A tryptophan sits in a loop of the target, an RHS repeat-associated core domain-containing protein from Serratia, possibly shown here as a single domain. Together with a helical phenylalanine, it marks the site approached by a 116-residue nanobody.

Target sequence: MGCYLTPDPIGLAGGENPYAYVKNPLAWIDPLGLVPCPFKFSNNFETKLKKHAQDIYETSRKLGVPVAKGDKEGMKNFILSIVNDGSNLANPKFPWNTIESTSAYVKGKAVVLVNNSTNEILTFLHKDRISSFLQEAIK

Starting nanobody: EVQLQASGGGLVQAGGSLRLSCAASRSISSFEGMGWYRQAPGKQRELVASINRGGIINYPDSVKGRFAISRDNAENTVYLQMNSLKPEDTAVYYCNTPRSFTEEFWGQGTQVTVSS

The two are predicted to dock like this:
């Protein structure tokens, strides 16, 4: 993770950071007061969500959690379920064009690219329809 | 819309060297990069070397230290210098340029044969 919610993620050995103390029994809380930033959709991806709909429908259906046609919140929730499960992280850092801070999350045929520094979701791809360059980057 | 011409293959004895060239029909400096792949009979195509638009280079362990990718933007050409060749390097070598995450162009292959 390249993003933290606390203003002093290192200096808490003798004290507590009130921003890191989250009252949620399902929330992960680091004893050092570090809480990773939540994932969010980049503005560019969110405005182009329809361009990814077919890939989302195909990959979600194969995983047994089909997203209904036109269900934008369902599409977003499906994508968030992938990135919020750290076991899906295939490549925490790969260079694709000039950007070195990209993480890839993979579940089944779903591929989600994330800005590693901000946790912004950049794009959604079907694993069988990506370039050979990207396939190598996420192996 | 982009044509890639691979050349420089041939027959060489083990321990020898070859230099492959891949010339693009137009400038690809705005594309995501260039890569070399190889495919031996009965095997899946595998990456040999890549260089992205920012100049970051990647090699698999099987060729690291023996192969070197480079490019000449003025000539729209990428090269693969292959040293210390082994019989297991025998394959058809292909160059590739990805325009995006989903669009890419391939050259025709050039045969490399390494005799023992």

Every structure and outcome here is computed, so changes in binding are predictions rather than measurements. Numbering runs sequentially along each chain, not by an antibody scheme. Each candidate makes substitutions in the incumbent, the best nanobody so far.

Initially, the binder's CDR2 meets target Pro95 and Asn97, while its CDR3 and framework lie along the target stretch from Ser131 to Glu136. Binder Phe101 also reaches that tryptophan, target Trp96.

## Candidate 1

Q: What do p.Glu32Asp and p.Gly33Asn in CDR1 do together with p.Asn52Ser in CDR2?

A: The candidate outperforms the starting design in silico and becomes the incumbent. CDR1 previously only grazed the target. Now the shorter Asp32 hydrogen-bonds to the target Asn97 backbone, replacing the bond from Asn52, while Asn33 bonds to the target Pro95 backbone and touches target Phe133. Ser52 rests against that proline. Short polar side chains plausibly suit this exposed backbone, though no substitution can be credited alone.

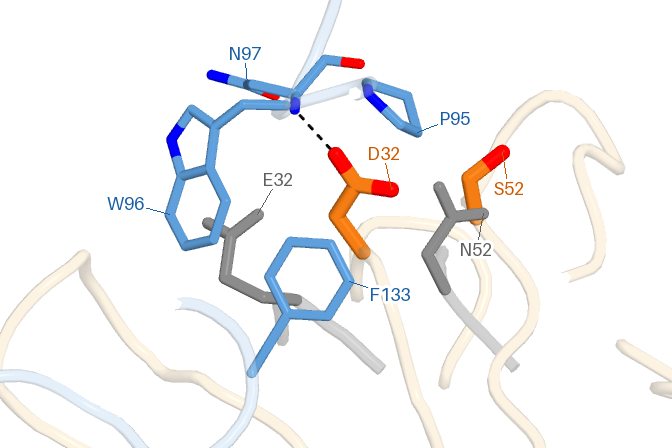
Substitutions p.Glu32Asp and p.Asn52Ser near target Pro95, Trp96, Asn97 and Phe133, with old side chains gray, new ones orange and target residues blue. The close-ups each come from a single predicted structure, whose polar contacts are dashed; the text follows the consensus of the predictions, so the two can differ.

## Candidate 2

Q: How does p.Asn33Ile in CDR1 fare?

A: It underperforms heavily in silico. Isoleucine contacts target Trp96 and Phe133 but cannot make asparagine's hydrogen bond to the target Pro95 backbone. Despite its aromatic neighbours, this position seems ill suited to a branched hydrophobic side chain.

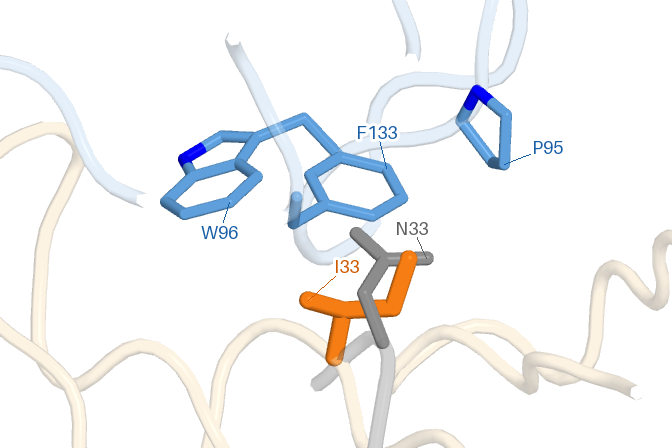
Substitution p.Asn33Ile beside target Pro95, Trp96 and Phe133.

## Candidate 3

Q: What follows from p.Phe101Val in CDR3?

A: In silico, the candidate underperforms by a wide margin. Phenylalanine occupies a largely hydrophobic pocket formed by target Trp96, Leu113, Thr123, Leu125 and Leu134, while its backbone bonds to target Ser131. With valine, no reliable complex is predicted, perhaps because it is too short to fill the pocket.

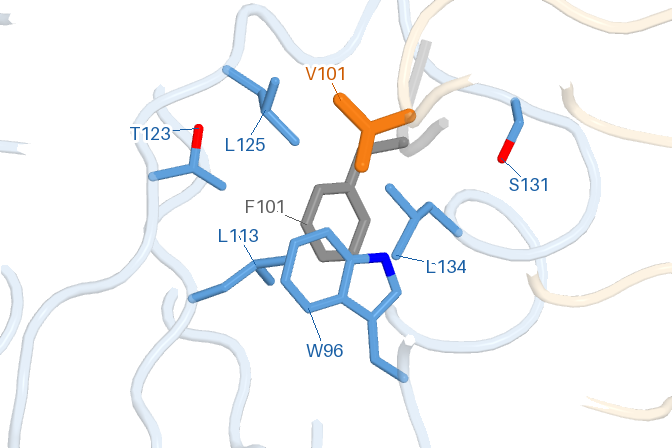
Substitution p.Phe101Val with target Trp96, Leu113, Thr123, Leu125, Ser131 and Leu134.

## Candidate 4

Q: What if p.Asn33Ile is combined with p.Ile56Thr and p.Asn58His in CDR2?

A: The trio underperforms badly in silico. Ile33 again loses the bond to target Pro95, and the smaller Thr56 only brushes that proline, which Ile56 covered. Position 58 has no stable contact either way. Since p.Asn33Ile is costly alone, the other substitutions cannot be judged.

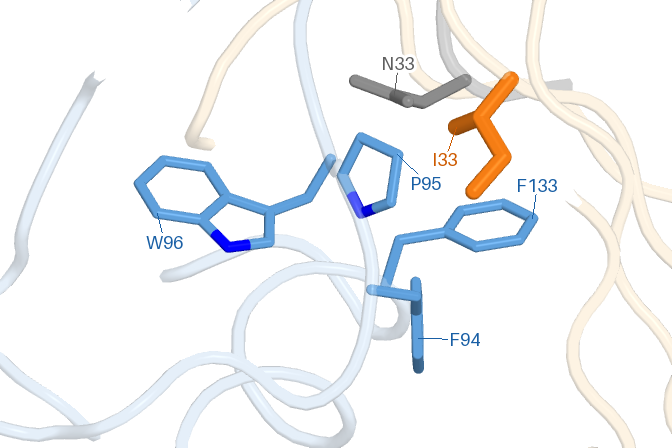
Substitution p.Asn33Ile among target Phe94, Pro95, Trp96 and Phe133.

## Candidate 5

Q: What is the effect of p.Ser52Val in CDR2?

A: The variant underperforms the incumbent in silico. Valine keeps serine's contact with target Pro95 and adds target Phe133, but binder Asp32 and Asn33 lose their hydrogen bonds to the target backbone. The extra bulk may displace CDR1.

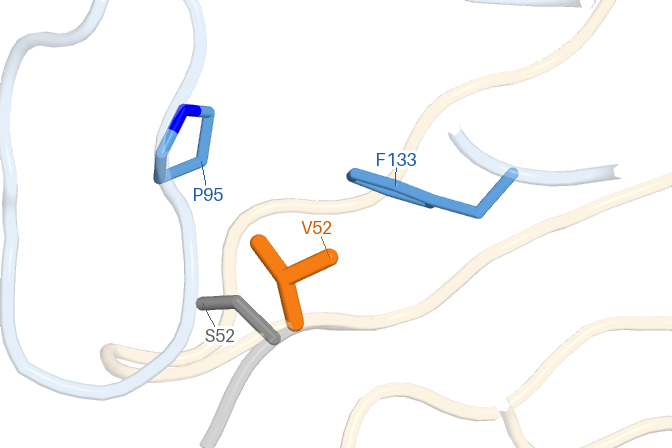
Substitution p.Ser52Val next to target Pro95 and Phe133.

## Candidate 6

Q: How does p.Asn33Ile fare alongside p.Phe101Pro?

A: A large in silico underperformance results. Proline retains the backbone bonds to target Ser131 but, lacking phenylalanine's reach, misses target Leu113 and Thr123. Ile33 once more forfeits the bond to target Pro95, so proline's share of the loss is unknown.

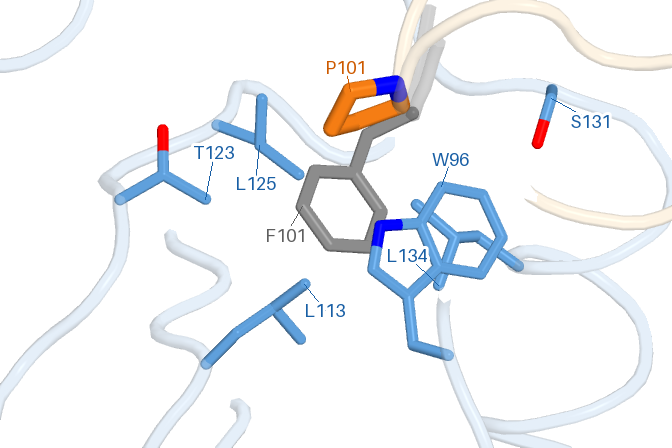
Substitution p.Phe101Pro with target Trp96, Leu113, Thr123, Leu125, Ser131 and Leu134.

## Candidate 7

Q: What do p.Phe101Tyr and p.Glu103Arg do in CDR3?

A: Together they outperform the incumbent in silico, and both are carried forward. Tyrosine preserves the aromatic ring, the pocket contacts and the backbone bonds to target Ser131. Arg103, like the glutamate before it, only skims that serine. The contacts explain neither the gain nor which substitution supplies it.

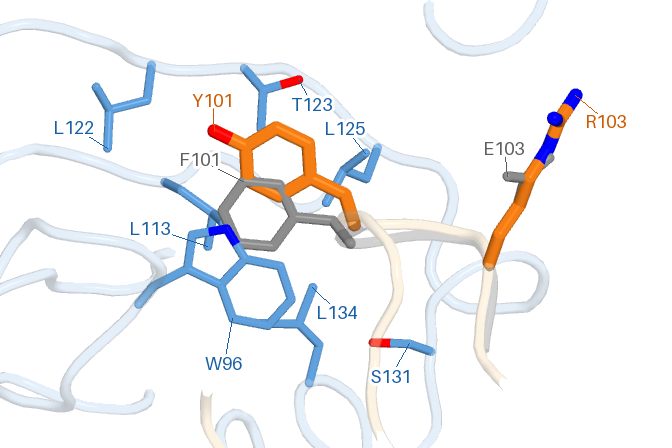
Substitutions p.Phe101Tyr and p.Glu103Arg near target Trp96, Leu113, Leu125, Ser131 and Leu134.

## Candidate 8

Q: What happens with p.Ser50Ile in CDR2?

A: It underperforms severely in silico. Serine lies against target Phe133, and isoleucine additionally reaches target Phe94. The nanobody shifts, however, and binder Asp32 and Asn33 lose their hydrogen bonds to the target backbone. There is probably too little room here for the larger side chain.

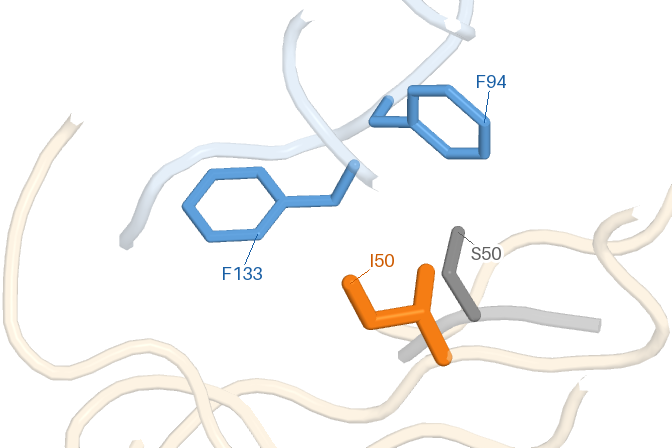
Substitution p.Ser50Ile beside target Phe94 and Phe133.

## Candidate 9

Q: How do p.Ile56Gln in CDR2 and p.Tyr101Trp and p.Arg103Ser in CDR3 fare together?

A: In silico, this combination underperforms. Gln56 still touches target Pro95, Trp101 keeps tyrosine's pocket contacts, and position 103 remains peripheral, although binder Ser50 loses touch with target Phe133. The bulkier ring, the added polarity at 56 or the lost charge could each contribute, but the contacts do not settle it.

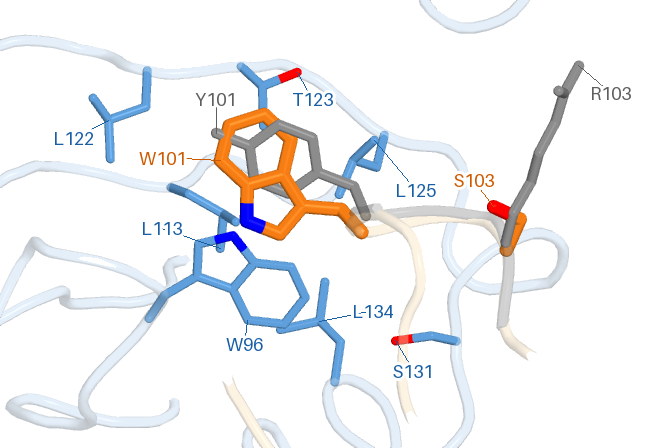
Substitutions p.Tyr101Trp and p.Arg103Ser near target Trp96, Leu113, Leu125, Ser131 and Leu134.

## Candidate 10

Q: What comes of p.Arg53His in CDR2 with p.Ser100Ala in CDR3?

A: The pair greatly underperforms in silico. Both positions make only glancing contact before and after, 53 near target Thr98 and 100 near target Trp96 and Ser131. Yet binder Asp32 and Asn33 lose their bonds to the target backbone, suggesting an indirect effect on loop placement by either substitution or both.

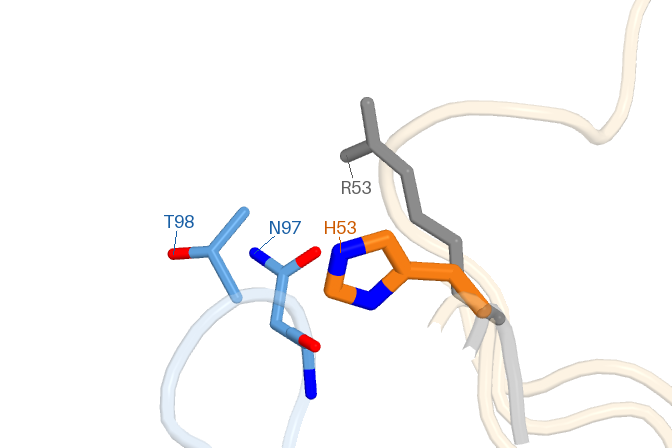
Substitution p.Arg53His near target Asn97 and Thr98.

## Candidate 11

Q: What does p.Pro98Ala do in CDR3?

A: It outperforms the incumbent in silico and takes its place. Alanine touches target Trp96 just as proline did. Binder Asp32 gains a hydrogen bond to that tryptophan and now pairs backbone to backbone with target Asn97. Removing the rigid proline ring may let the loops settle differently. Binder Asn33 loses its bond to target Pro95, so that bond is evidently dispensable in this arrangement.

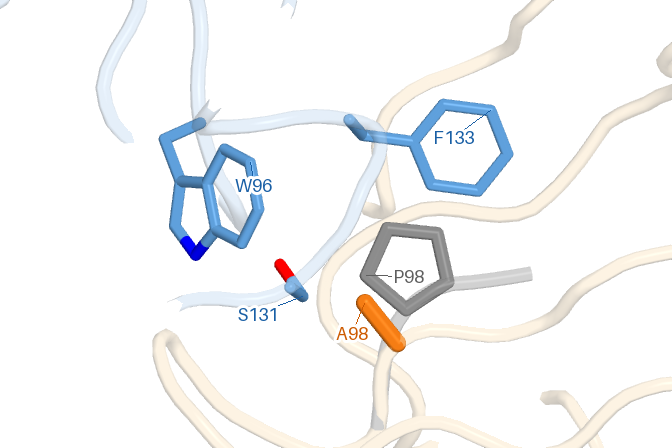
Substitution p.Pro98Ala with target Trp96, Ser131 and Phe133.

## Candidate 12

Q: How does p.Tyr101Asp in CDR3 compare?

A: It underperforms drastically in silico. Tyrosine fills the target's pocket, whereas aspartate yields no dependable model of the complex. A short, charged side chain would probably leave the leucines uncovered and be costly to bury.

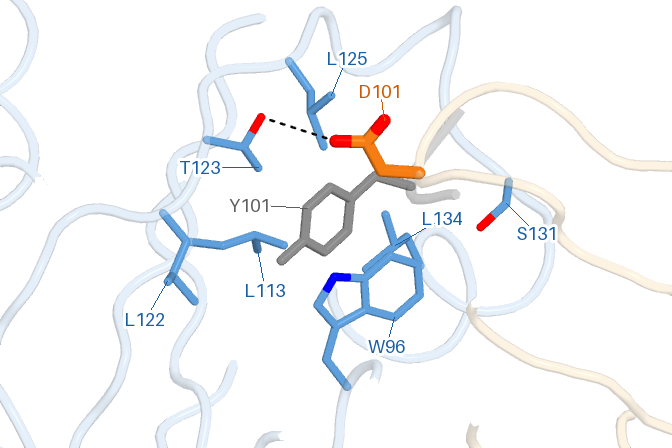
Substitution p.Tyr101Asp with target Trp96, Leu113, Thr123, Leu125, Ser131 and Leu134.

## Candidate 13

Q: What results from p.Asn33Ile, p.Ser52Asn and p.Tyr101Pro, one in each CDR?

A: The candidate falls far behind, underperforming in silico. Ile33 touches target Trp96 and Phe133 as asparagine did, and Asn52 bonds to the target Asn97 backbone, which serine hardly reached. Pro101 gives up target Leu113, Thr123 and Leu134. The emptier pocket is a plausible cause, but isoleucine at 33 has already been costly alone.

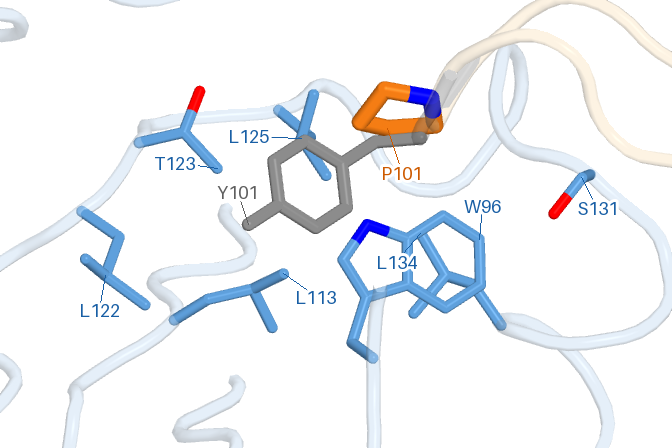
Substitution p.Tyr101Pro with target Trp96, Leu113, Thr123, Leu125, Ser131 and Leu134.

## Candidate 14

Q: What is the outcome of p.Glu104Lys in CDR3?

A: Lysine underperforms sharply in silico. Glutamate lies against target Ser131 and Ser132, hydrogen-bonding to both the backbone and side chain of the latter. Lysine cannot accept hydrogen bonds as a carboxylate does, which may be why no trustworthy binding arrangement emerges.

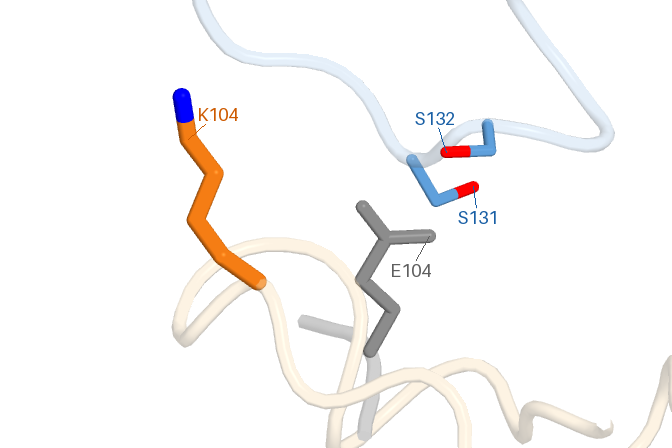
Substitution p.Glu104Lys, overlaid on the incumbent's pose, beside target Ser131 and Ser132.

## Candidate 15

Q: What does p.Tyr101Lys do in CDR3?

A: In silico it underperforms substantially. Lysine reaches the same pocket residues as tyrosine and keeps the backbone bonds to target Ser131, so the contacts alone do not explain the loss. A flexible, charged chain is presumably a poor replacement for a flat ring among hydrophobic neighbours.

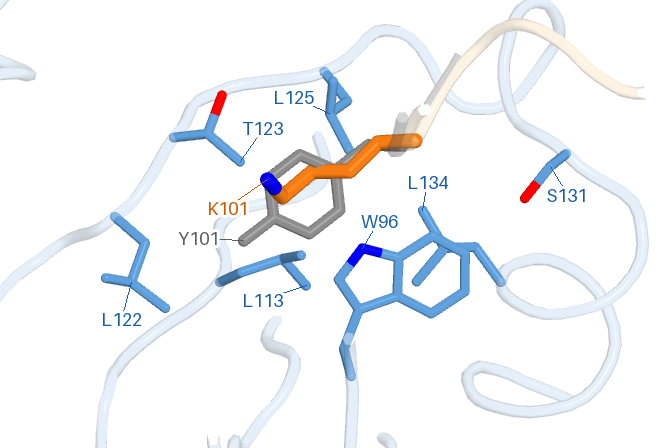
Substitution p.Tyr101Lys with target Trp96, Leu113, Thr123, Leu125, Ser131 and Leu134.

## What the target wants

Candidate 11 is the best design overall, carrying p.Glu32Asp, p.Gly33Asn, p.Asn52Ser, p.Pro98Ala, p.Phe101Tyr and p.Glu103Arg. It far outperforms the starting nanobody in silico, with a confidently predicted interface.

Final nanobody: EVQLQASGGGLVQAGGSLRLSCAASRSISSFDNMGWYRQAPGKQRELVASISRGGIINYPDSVKGRFAISRDNAENTVYLQMNSLKPEDTAVYYCNTARSYTREFWGQGTQVTVSS

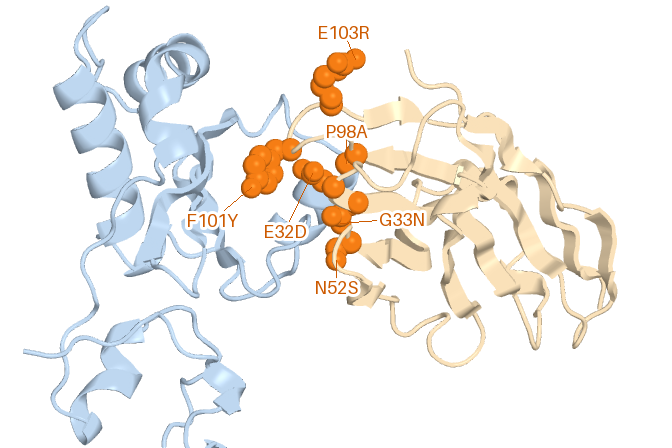
The final complex, with the target pale blue, the binder pale orange and side chains that differ from the start as orange spheres.

The predictions favor tyrosine or phenylalanine at binder position 101, filling the pocket beside target Trp96 while the backbone bonds to target Ser131. They also favor Glu104 as a hydrogen-bond acceptor for target Ser132. Binder framework residues Tyr37, Leu47 and Trp106 line the neighbouring helix, though none was varied.

Around target Pro95, Trp96, Asn97 and Phe133, the models prefer compact side chains: polar Asp32, Asn33, Ser50 and Ser52 in the binder, with alanine at 98. Binder Arg53, Ile56 and Ser100 seem worth retaining, although each was changed only in combination.

The predictions argue against small or charged residues at binder position 101, lysine at 104, and branched hydrophobic side chains at 33, 50 or 52, even where these add contacts.